# Mutating a minibinder against a STY4528 family protein

A leucine on a loop near the N terminus marks this site, amid hydrophobic side chains and acidic loops. The target was a STY4528 family pathogenicity island replication protein from Enterobacteriaceae, or possibly one domain of it.

Target: MKSDDRLLFLGNPQQSVPKRLLLARNLSPRDKFAWQLLRLHARDDGSGVFPSYNDLQGWLSDQPEGEKASRSTVSNALMMLRITRWLSLCQRLRDEQSGRITGNLYALHDAPLTHADACRMDSEYLALLTACSRHRNRRIRNIAIGLLLTLQQPVDSGRTCTESPLKTAPGLNRGLSKNARVFN

Starting 89-residue binder: DKKEFEKEVKELEKEEKELAKEFKKLAKKHPPPKYVRAAIRKFLRKFRRLMREAKVNPKNRKRNIRQMRQALKLMEKILDFGRSRAERQ

Computed backbone of the complex, before any changes:
């Protein structure tokens, strides 16, 4: 599993750590460091090896020469990068014989994508964002809810969106989320 | 079996040629960022390498076909992304 996941850098390879990443108020310092760890491993031809959870647990730990971070700590940081559109799941690779997923290809970005571009790059993005609005982690949940609310406020119509995803089931309007492709 | 393989390769070859034509047209009119163009070129080279291997060595046909489809689907996503970025330039 860990050796099967690949990491594409889809951004300017001449650029250092993006200023927008470092100054982002919707990411924790750990989330920002996770991006940098992924950047060390991403390659512009998609051949980069996505770091293992075990490696990321060590590198994202707050304990110098001490205990590794939990698997949830790693998972939460990667999830934050995905919902904020710094990281996209571009492809699930399936073995045609068994039907099993043999690995994933992720793309790492040098700026947060617009919602529309994130959906183009990651067909599961809207479902992911909707699921994260019910996530157990408060930070992930609150950021996901905020992102969903911005999708419900159409800019062109002049109408104020009076219905929020918080008042209706997260799956409501998934087929009606055409307004979301304009935001961000 | 062999006939089905040859049909599949022809379909993939046609799809790749259409994508390459779209990419070339986009690169002329509204070129996407340099890193996008580089990524598409790298995956096109991979696809063409897999195609040559599939035609010469039948031993890994299914794997080569799978990897060609994966590369083609990925290139379609990258091209759509690049088209979107070019329109905003």
């Amino acid at each position: 599993m860990k050796s099967d996941d690949r990491l594409l850098f889809l951004g300017n390879p001449q650029q250092s750590v993006p200023k927008r990443l470092l100054l982002a108020r919707n990411l924790s310092p750990r989330d920002k460091f996770a991006w940098q760890l992924l950047r060390l491993h991403a390659r512009d031809d998609g051949s980069g090896v996505f770091p293992s959870y075990n490696d990321l647990q060590g590198w994202l730990s707050d304990q110098p020469e001490g205990e590794k971070a939990s698997r949830s700590t790693v998972s939460n940081a990667l999830m934050m990068l995905r919902i904020t559109r710094w990281l996209s799941l571009c492809q699930r690779l399936r073995d045609e014989q068994s039907g099993r997923i043999t690995g994933n290809l992720y793309a790492l970005h040098d700026a947060p994508l617009t919602h529309a571009d994130a959906c183009r790059m990651d067909s599961e993005y809207l479902a992911l964002l909707t699921a994260c609005s019910r996530h157990r982690n408060r930070r992930i949940r609150n950021i996901a809810i905020g992102l969903l609310l911005t999708l419900q406020q159409p800019v062109d119509s002049g109408r104020t969106c009076t219905e929020s995803p918080l008042k209706t089931a997260p799956g409501l309007n998934r087929g009606l989320s055409k307004n979301a492709r304009v935001f961000n | 079996d062999k006939k089905e393989f040859e049909k599949e390769v022809k379909e993939l070859e046609k799809e790749e040629k259409e994508l390459a034509k779209e990419f070339k047209k986009l690169a002329k009119k509204h070129p996407p960022p340099k890193y996008v163009r580089a990524a598409i070129r790298k995956f096109l080279r991979k696809f063409r390498r897999l195609m040559r291997e599939a035609k010469v060595n039948p031993k890994n046909r299914k794997r080569n076909i799978r990897q060609m489809r994966q590369a083609l689907k990925l290139m379609e996503k990258i091209l759509d992304f690049g088209r979107s970025r070019a329109e905003r330039q």

All structures and binding outcomes here were computed, not measured. Each round mutated the parent, the best design so far. Mutated residues are the binder's, and their contact partners are the target's.

## Round 1: Tyr35Ala, Leu74Tyr, Ile78Trp, Asp80Tyr

Tyr35, on helix 2, lay against target Leu10, Gly11 and Asn12. On helix 3, Leu74 met Leu105, Ile78 grazed Leu8 and Leu10, and Asp80 grazed Arg120. The mutations probably left the binder holding far less tightly, by prediction. No reliable pose emerged, perhaps because the new rings crowded helix 3.

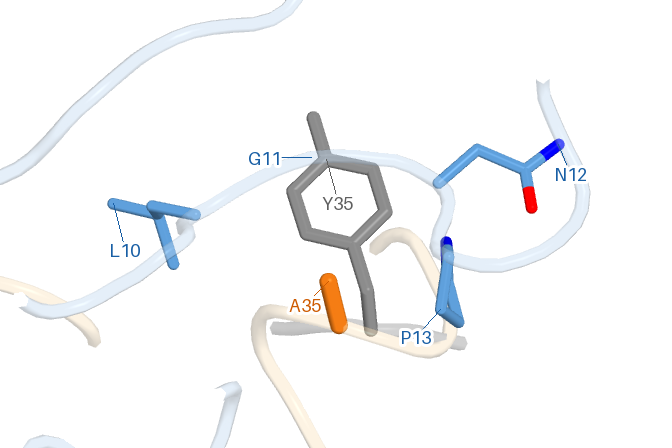
Tyr35Ala near target Leu10 to Pro13, with the old side chain gray, the new one orange and the target blue. Throughout, dashed lines are the polar contacts of just the one model drawn; the text counts only contacts that most of the models share.

## Round 2: Tyr35Lys, Ser84Asp

Tyr35 covered the Leu10 loop, and Ser84, on helix 3, hydrogen-bonded to target Asp117 and Arg120. After mutation, the modelled hold was much looser than the parent's. The binder could not be placed confidently. Asp84 may have repelled Asp117.

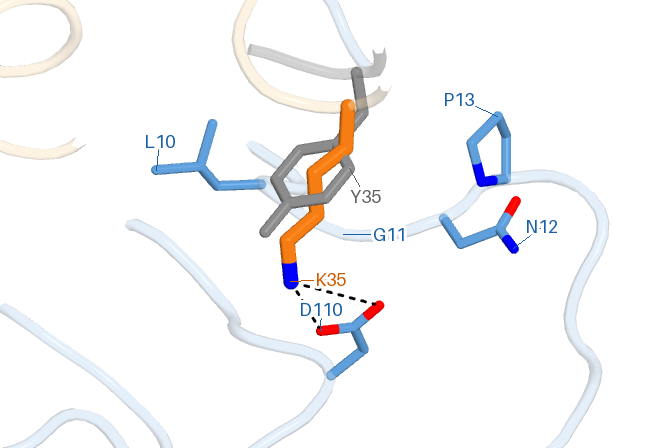
Tyr35Lys with target Leu10 to Pro13 and Asp110.

## Round 3: Tyr35Ala, Ala39Phe

A turn beyond Tyr35 and its loop contacts, Ala39 brushed target Leu10 and Asp44. The predicted effect was strongly unfavorable. In a shifted pose, Ala35 met Asp44 and Phe39 reached Leu8 and Leu105. Binder Lys42 lost its salt bridge to Asp44, and binder Phe43 left Asp45, suggesting that helix 2 had been displaced.

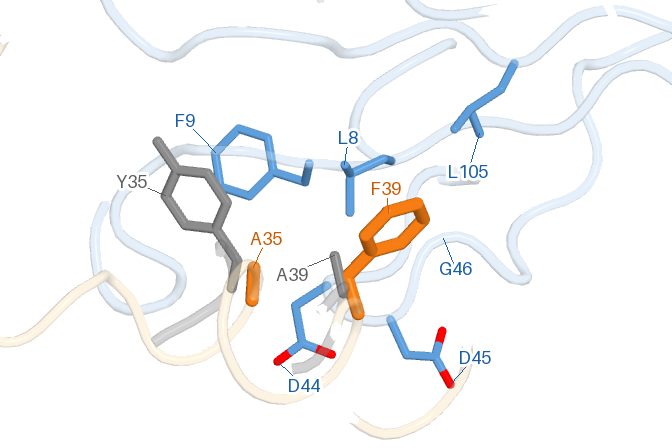
Tyr35Ala and Ala39Phe with target Leu8, Asp44 and Leu105.

## Round 4: Tyr35Asn, Ser84Trp

Tyr35 rested on the Leu10 loop, while Ser84 bonded to target Asp117 and Arg120. The pair seemed to hurt predicted binding badly. No dependable pose remained, and tryptophan may have been too large for the serine's place.

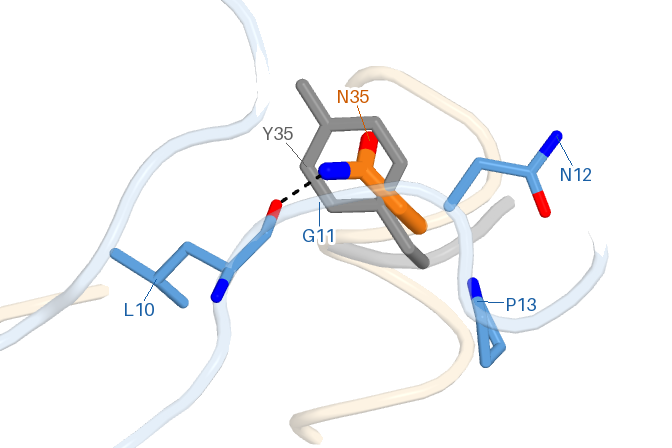
Tyr35Asn beside target Leu10 to Pro13.

## Round 5: Phe81Met, Ser84Lys

Phe81, a turn before Ser84 and its hydrogen bonds, nestled among target Leu10, Leu113, Asp117 and Met121. This variant was expected to bind far less tightly. Its placement was uncertain, plausibly because a hydrophobic anchor and a short polar contact changed together.

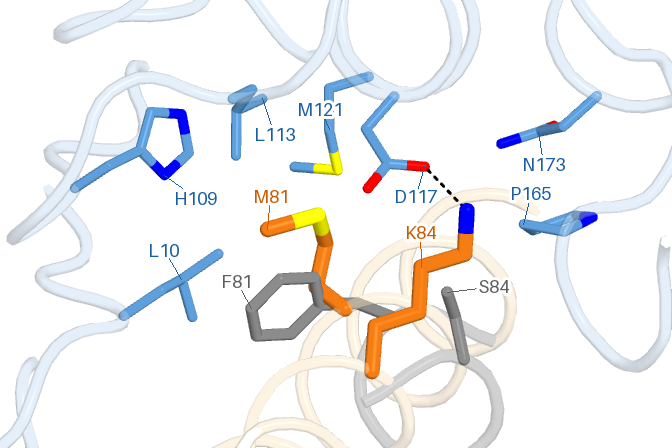
Phe81Met and Ser84Lys with target Leu10, Leu113, Asp117 and Met121.

## Round 6: Tyr35Asn, Gln70Arg

Tyr35 covered the Leu10 loop. Gln70, on helix 3, touched target Leu93 and made a backbone hydrogen bond with Gln91. The modelled complex was likely much looser than the parent's. Asn35 bonded to the Phe9 and Gly11 backbone, and Arg70 kept the Gln91 bond but approached the like-charged Arg94. The Lys42 salt bridge to target Asp44 disappeared. These contacts did not clearly explain so large a drop.

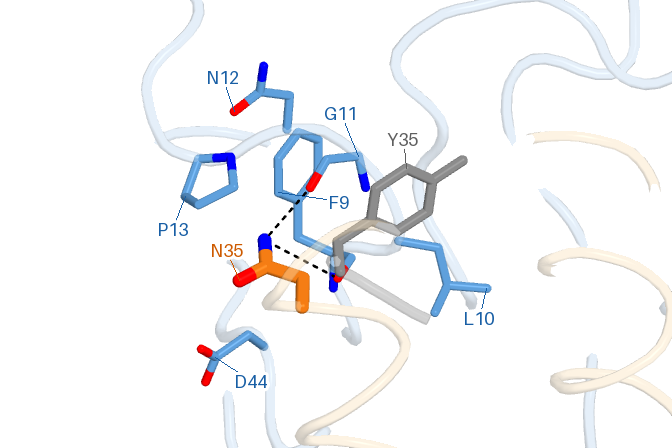
Tyr35Asn with target Phe9, Gly11, Pro13 and Asp44.

## Round 7: Lys62Tyr, Phe81Met

On helix 3, Lys62 only skimmed target Gln97, whereas Phe81 filled the patch between Leu10 and Met121. The mutations probably loosened the computed complex. Tyr62 found no lasting partner. Met81 kept Asp117 and Met121 but lost Leu10 and Leu113, suggesting that a flexible chain covered the patch less well than a ring.

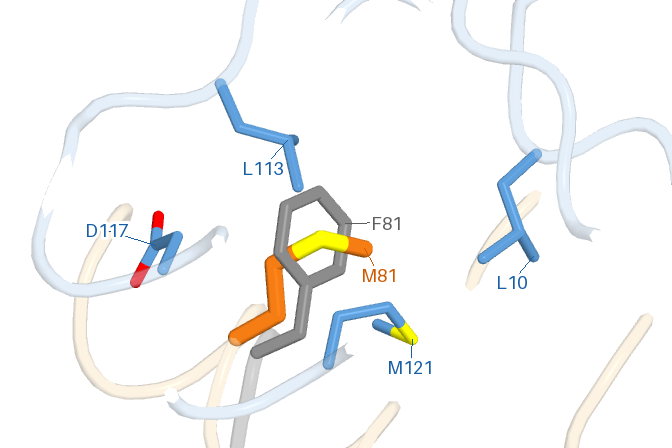
Phe81Met among target Leu10, Leu113, Asp117 and Met121.

## Round 8: Gln70Tyr, Lys77Tyr

Gln70 bonded to target Gln91. Lys77, also on helix 3, hydrogen-bonded to the backbone of Cys90 and Met121. Afterward, the predicted grip was far weaker than the parent's, with no trustworthy pose. Tyrosine presumably could not mimic the lysine amine's bonds to backbone carbonyls.

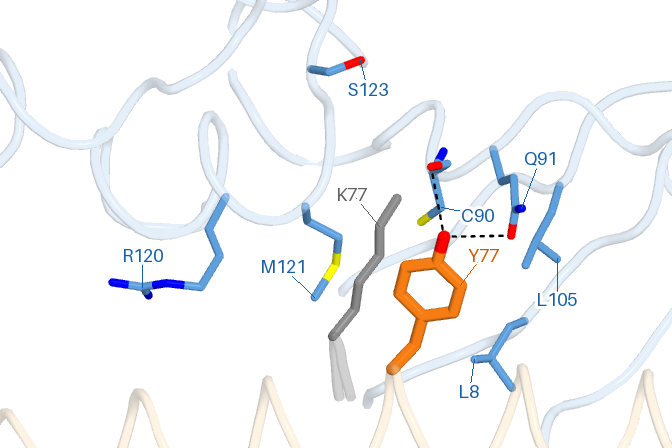
Lys77Tyr near target Cys90, Gln91 and Met121.

## Round 9: Glu22Gln, Arg83Phe

Neither Glu22, on helix 1, nor Arg83, on helix 3, touched the target consistently. The computed effect was favorable, and this variant became the parent. The new residues also lacked steady partners, but the pose shifted and binder Ile78 settled against target Leu10. Any benefit was apparently indirect.

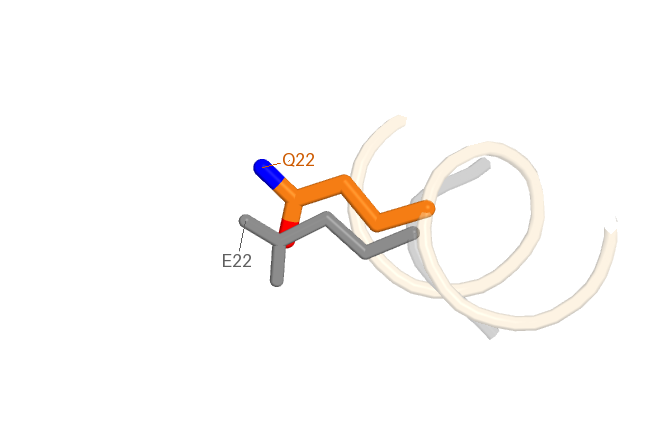
Glu22Gln, with no target residue near enough to draw.

## Round 10: Tyr35Asn, Phe43Tyr

Tyr35 still covered the Leu10 loop, and Phe43, on helix 2, contacted target Leu8 and Asp45. The pair seemed not to matter for predicted binding, so the parent stayed. In a shifted pose, Asn35 bonded to the Phe9 and Gly11 backbone, Tyr43 grazed Leu105, and binder Val36 took up Leu10. Those gains may have offset the lost Lys42 salt bridge.

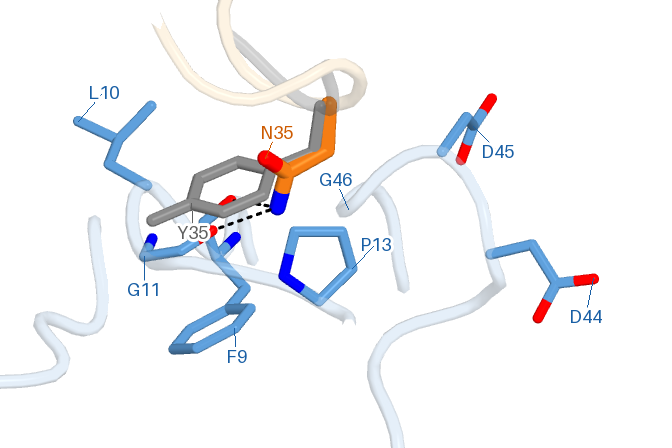
Tyr35Asn with target Phe9, Gly11, Pro13 and Asp45.

## Round 11: Phe81Asp, Ser84Arg

Phe81 occupied the hydrophobic patch, and Ser84 bonded to target Asp117 and Arg120. Binding was expected to be much weaker. No pose was convincing. Asp81 would have put a charge against leucines and near Asp117, and Arg84 another near Arg120.

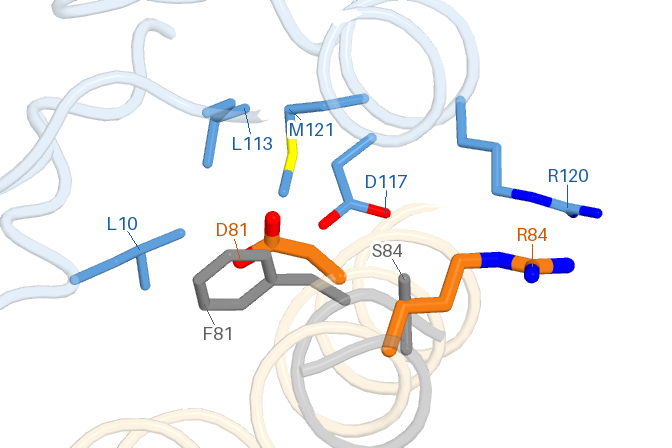
Phe81Asp and Ser84Arg with target Leu10, Leu113, Asp117 and Arg120.

## Round 12: Tyr35Met, Lys77Gln, Phe81Tyr, Arg88Gly

Tyr35 held the Leu10 loop, Lys77 the target backbone, and Phe81 the hydrophobic patch. Arg88, late in helix 3, formed a salt bridge with Asp117. The predicted complex was likely far looser. The binder had no settled position, and no single mutation could be blamed.

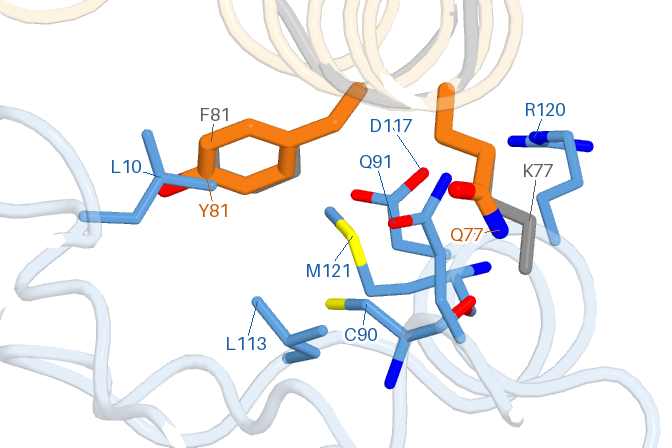
Phe81Tyr and Lys77Gln near target Leu10, Cys90, Asp117 and Met121.

## Round 13: Phe43Asn, Phe81Leu

Phe43 touched target Leu8 and Asp45, while Phe81 spanned Leu10 to Met121. The mutations probably weakened modelled binding greatly. Asn43 had no steady partner, and Leu81 kept Leu113, Asp117 and Met121 but missed Leu10. Both helices appeared to lose hydrophobic coverage.

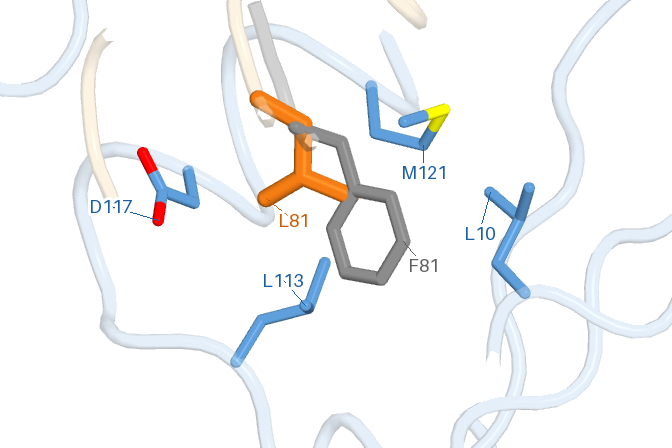
Phe81Leu among target Leu10, Leu113, Asp117 and Met121.

## Round 14: Ile78Glu, Arg88Glu

Ile78 leaned on target Leu10, and Arg88 paired with Asp117. After mutation, the computed hold was much looser than the parent's. The pose moved, leaving Glu78 just brushing Leu10 and Glu88 just brushing Thr114. Acids seemed ill suited to both a leucine and an aspartate partner.

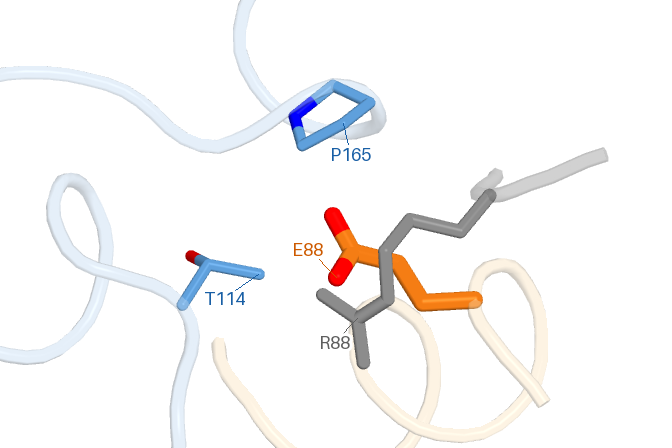
Arg88Glu near target Thr114 and Pro165.

## Round 15: Gln70Trp, Lys77Gln, Ile78Val, Arg88Phe

Gln70 engaged target Gln91, Lys77 the Cys90 and Met121 backbone, Ile78 Leu10, and Arg88 Asp117. The predicted effect was severely unfavorable. No credible pose survived, possibly because helix 3 had lost polar anchors along its length.

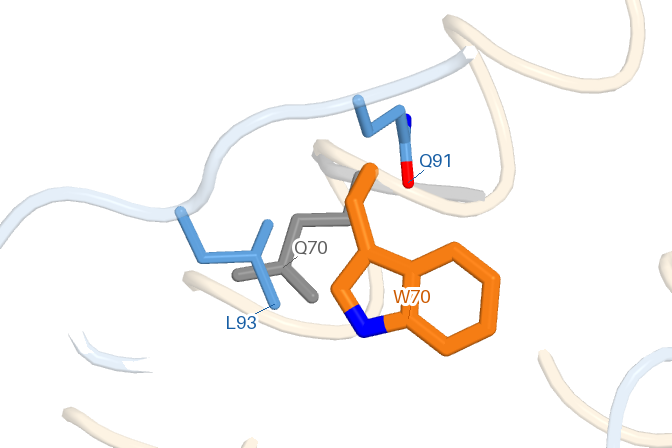
Gln70Trp beside target Gln91 and Leu93.

## Round 16: Tyr35Asn, Arg63Ala, Gln70Arg, Leu74Val

Tyr35 covered the Leu10 loop. On helix 3, Arg63 had no steady partner, Gln70 met target Gln91 and Leu93, and Leu74 met Cys90 and Leu105. The set seemed to help predicted binding and became the parent.

In the shifted pose, Asn35 touched Pro13 and Asp44, Ala63 grazed Glu96, Arg70 lay along Gln91 and Arg94, and Val74 met Gln91 and Leu105. Binder Arg49 gained a salt bridge to Glu96, while Lys42 lost its bridge to Asp44. Tyr35Asn with Gln70Arg had fared badly in round 6, so context evidently mattered. The smaller residues at 63 and 74 may have let the helices reseat.

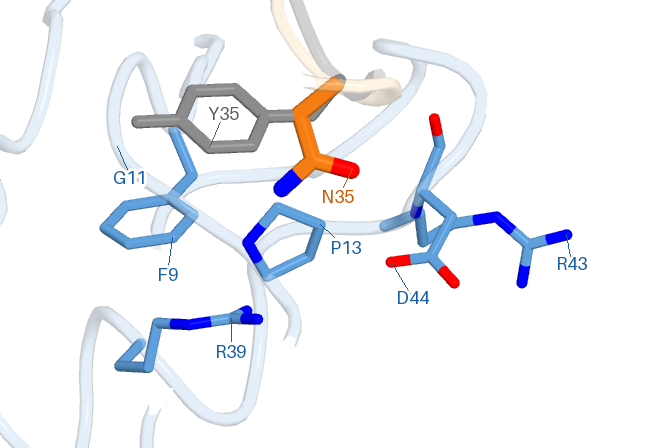
Tyr35Asn with target Phe9, Gly11, Pro13 and Asp44.

## Round 17: Arg49Asn, Val74Tyr, Ile78Gln, Phe81Glu

Arg49, on helix 2, paired with target Glu96. Val74 touched Gln91 and Leu105, Ile78 skimmed Leu8 and Leu10, and Phe81 filled its patch. This variant was expected to bind far less tightly. Its pose was unresolved, plausibly because the hydrophobic face had turned polar and the salt bridge was gone.

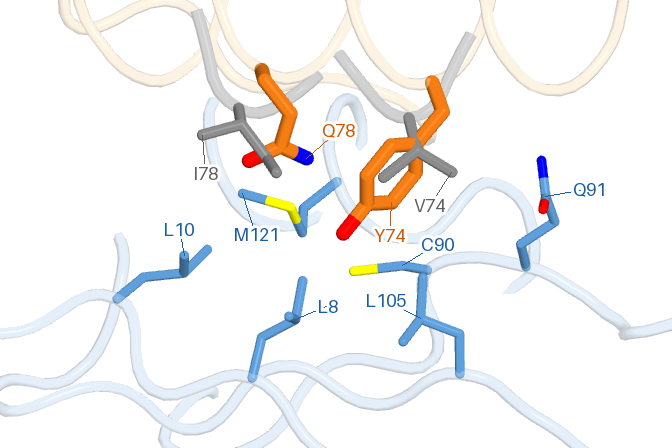
Val74Tyr and Ile78Gln near target Leu8, Leu10, Gln91 and Leu105.

## Round 18: Lys42Arg, Phe43Tyr

Lys42 hydrogen-bonded to the target's Gly46 backbone, and Phe43 grazed Leu8 and Leu105. The modelled complex was likely tighter than the parent's, and both mutations were kept. Arg42 formed a salt bridge with Asp45, bonded to its backbone and touched Ser47, while Tyr43 only brushed Leu105. Arginine's broad guanidinium group may suit this acidic loop, though neither mutation was tested alone.

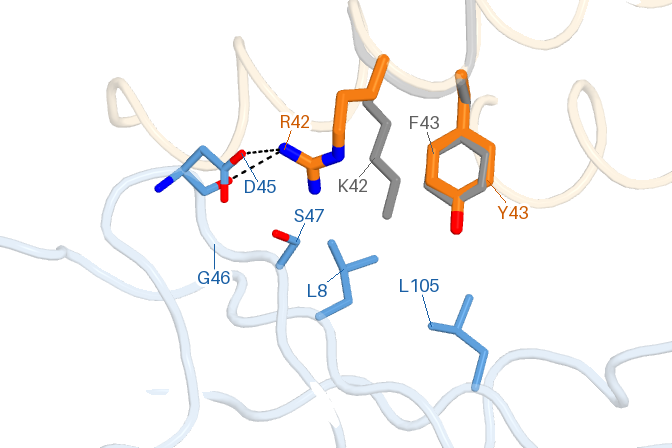
Lys42Arg and Phe43Tyr with target Asp45, Gly46, Ser47 and Leu105.

## The final design

The round 18 variant was the best overall, with a confident interface and far better predicted binding than the start. It carried Glu22Gln, Tyr35Asn, Lys42Arg, Phe43Tyr, Arg63Ala, Gln70Arg, Leu74Val and Arg83Phe.

Final binder: DKKEFEKEVKELEKEEKELAKQFKKLAKKHPPPKNVRAAIRRYLRKFRRLMREAKVNPKNRKANIRQMRRALKVMEKILDFGFSRAERQ

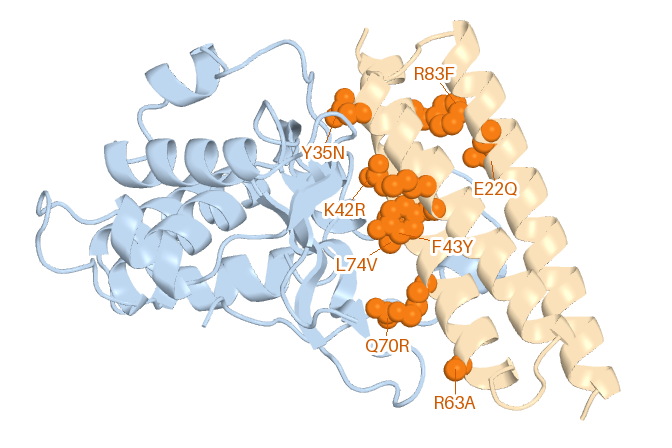
The final complex, with the target pale blue, the binder pale orange and mutated side chains as orange spheres.

## What the target wants

The predictions favored hydrophobic cover for target Leu10 and its neighbors, supplied by binder Phe81, Ile78 and Val36, with a compact Val74 against Leu105. Binder Phe83 ended up against target Leu166.

Around that core, they favored binder arginines at 42, 49 and 88, facing target Asp45, Glu96 and Asp117. Binder Lys77 and, in the right context, Asn35 and Arg70 supplied backbone hydrogen bonds, while the small Ser84 bonded to Asp117.

Every variant that replaced binder Lys77, Ile78, Phe81, Ser84 or Arg88 was predicted to bind worse, though always with other mutations present. The predictions argued for keeping those residues, and for avoiding acids at 78, 81, 84 and 88 and large rings at 39, 70 and 74.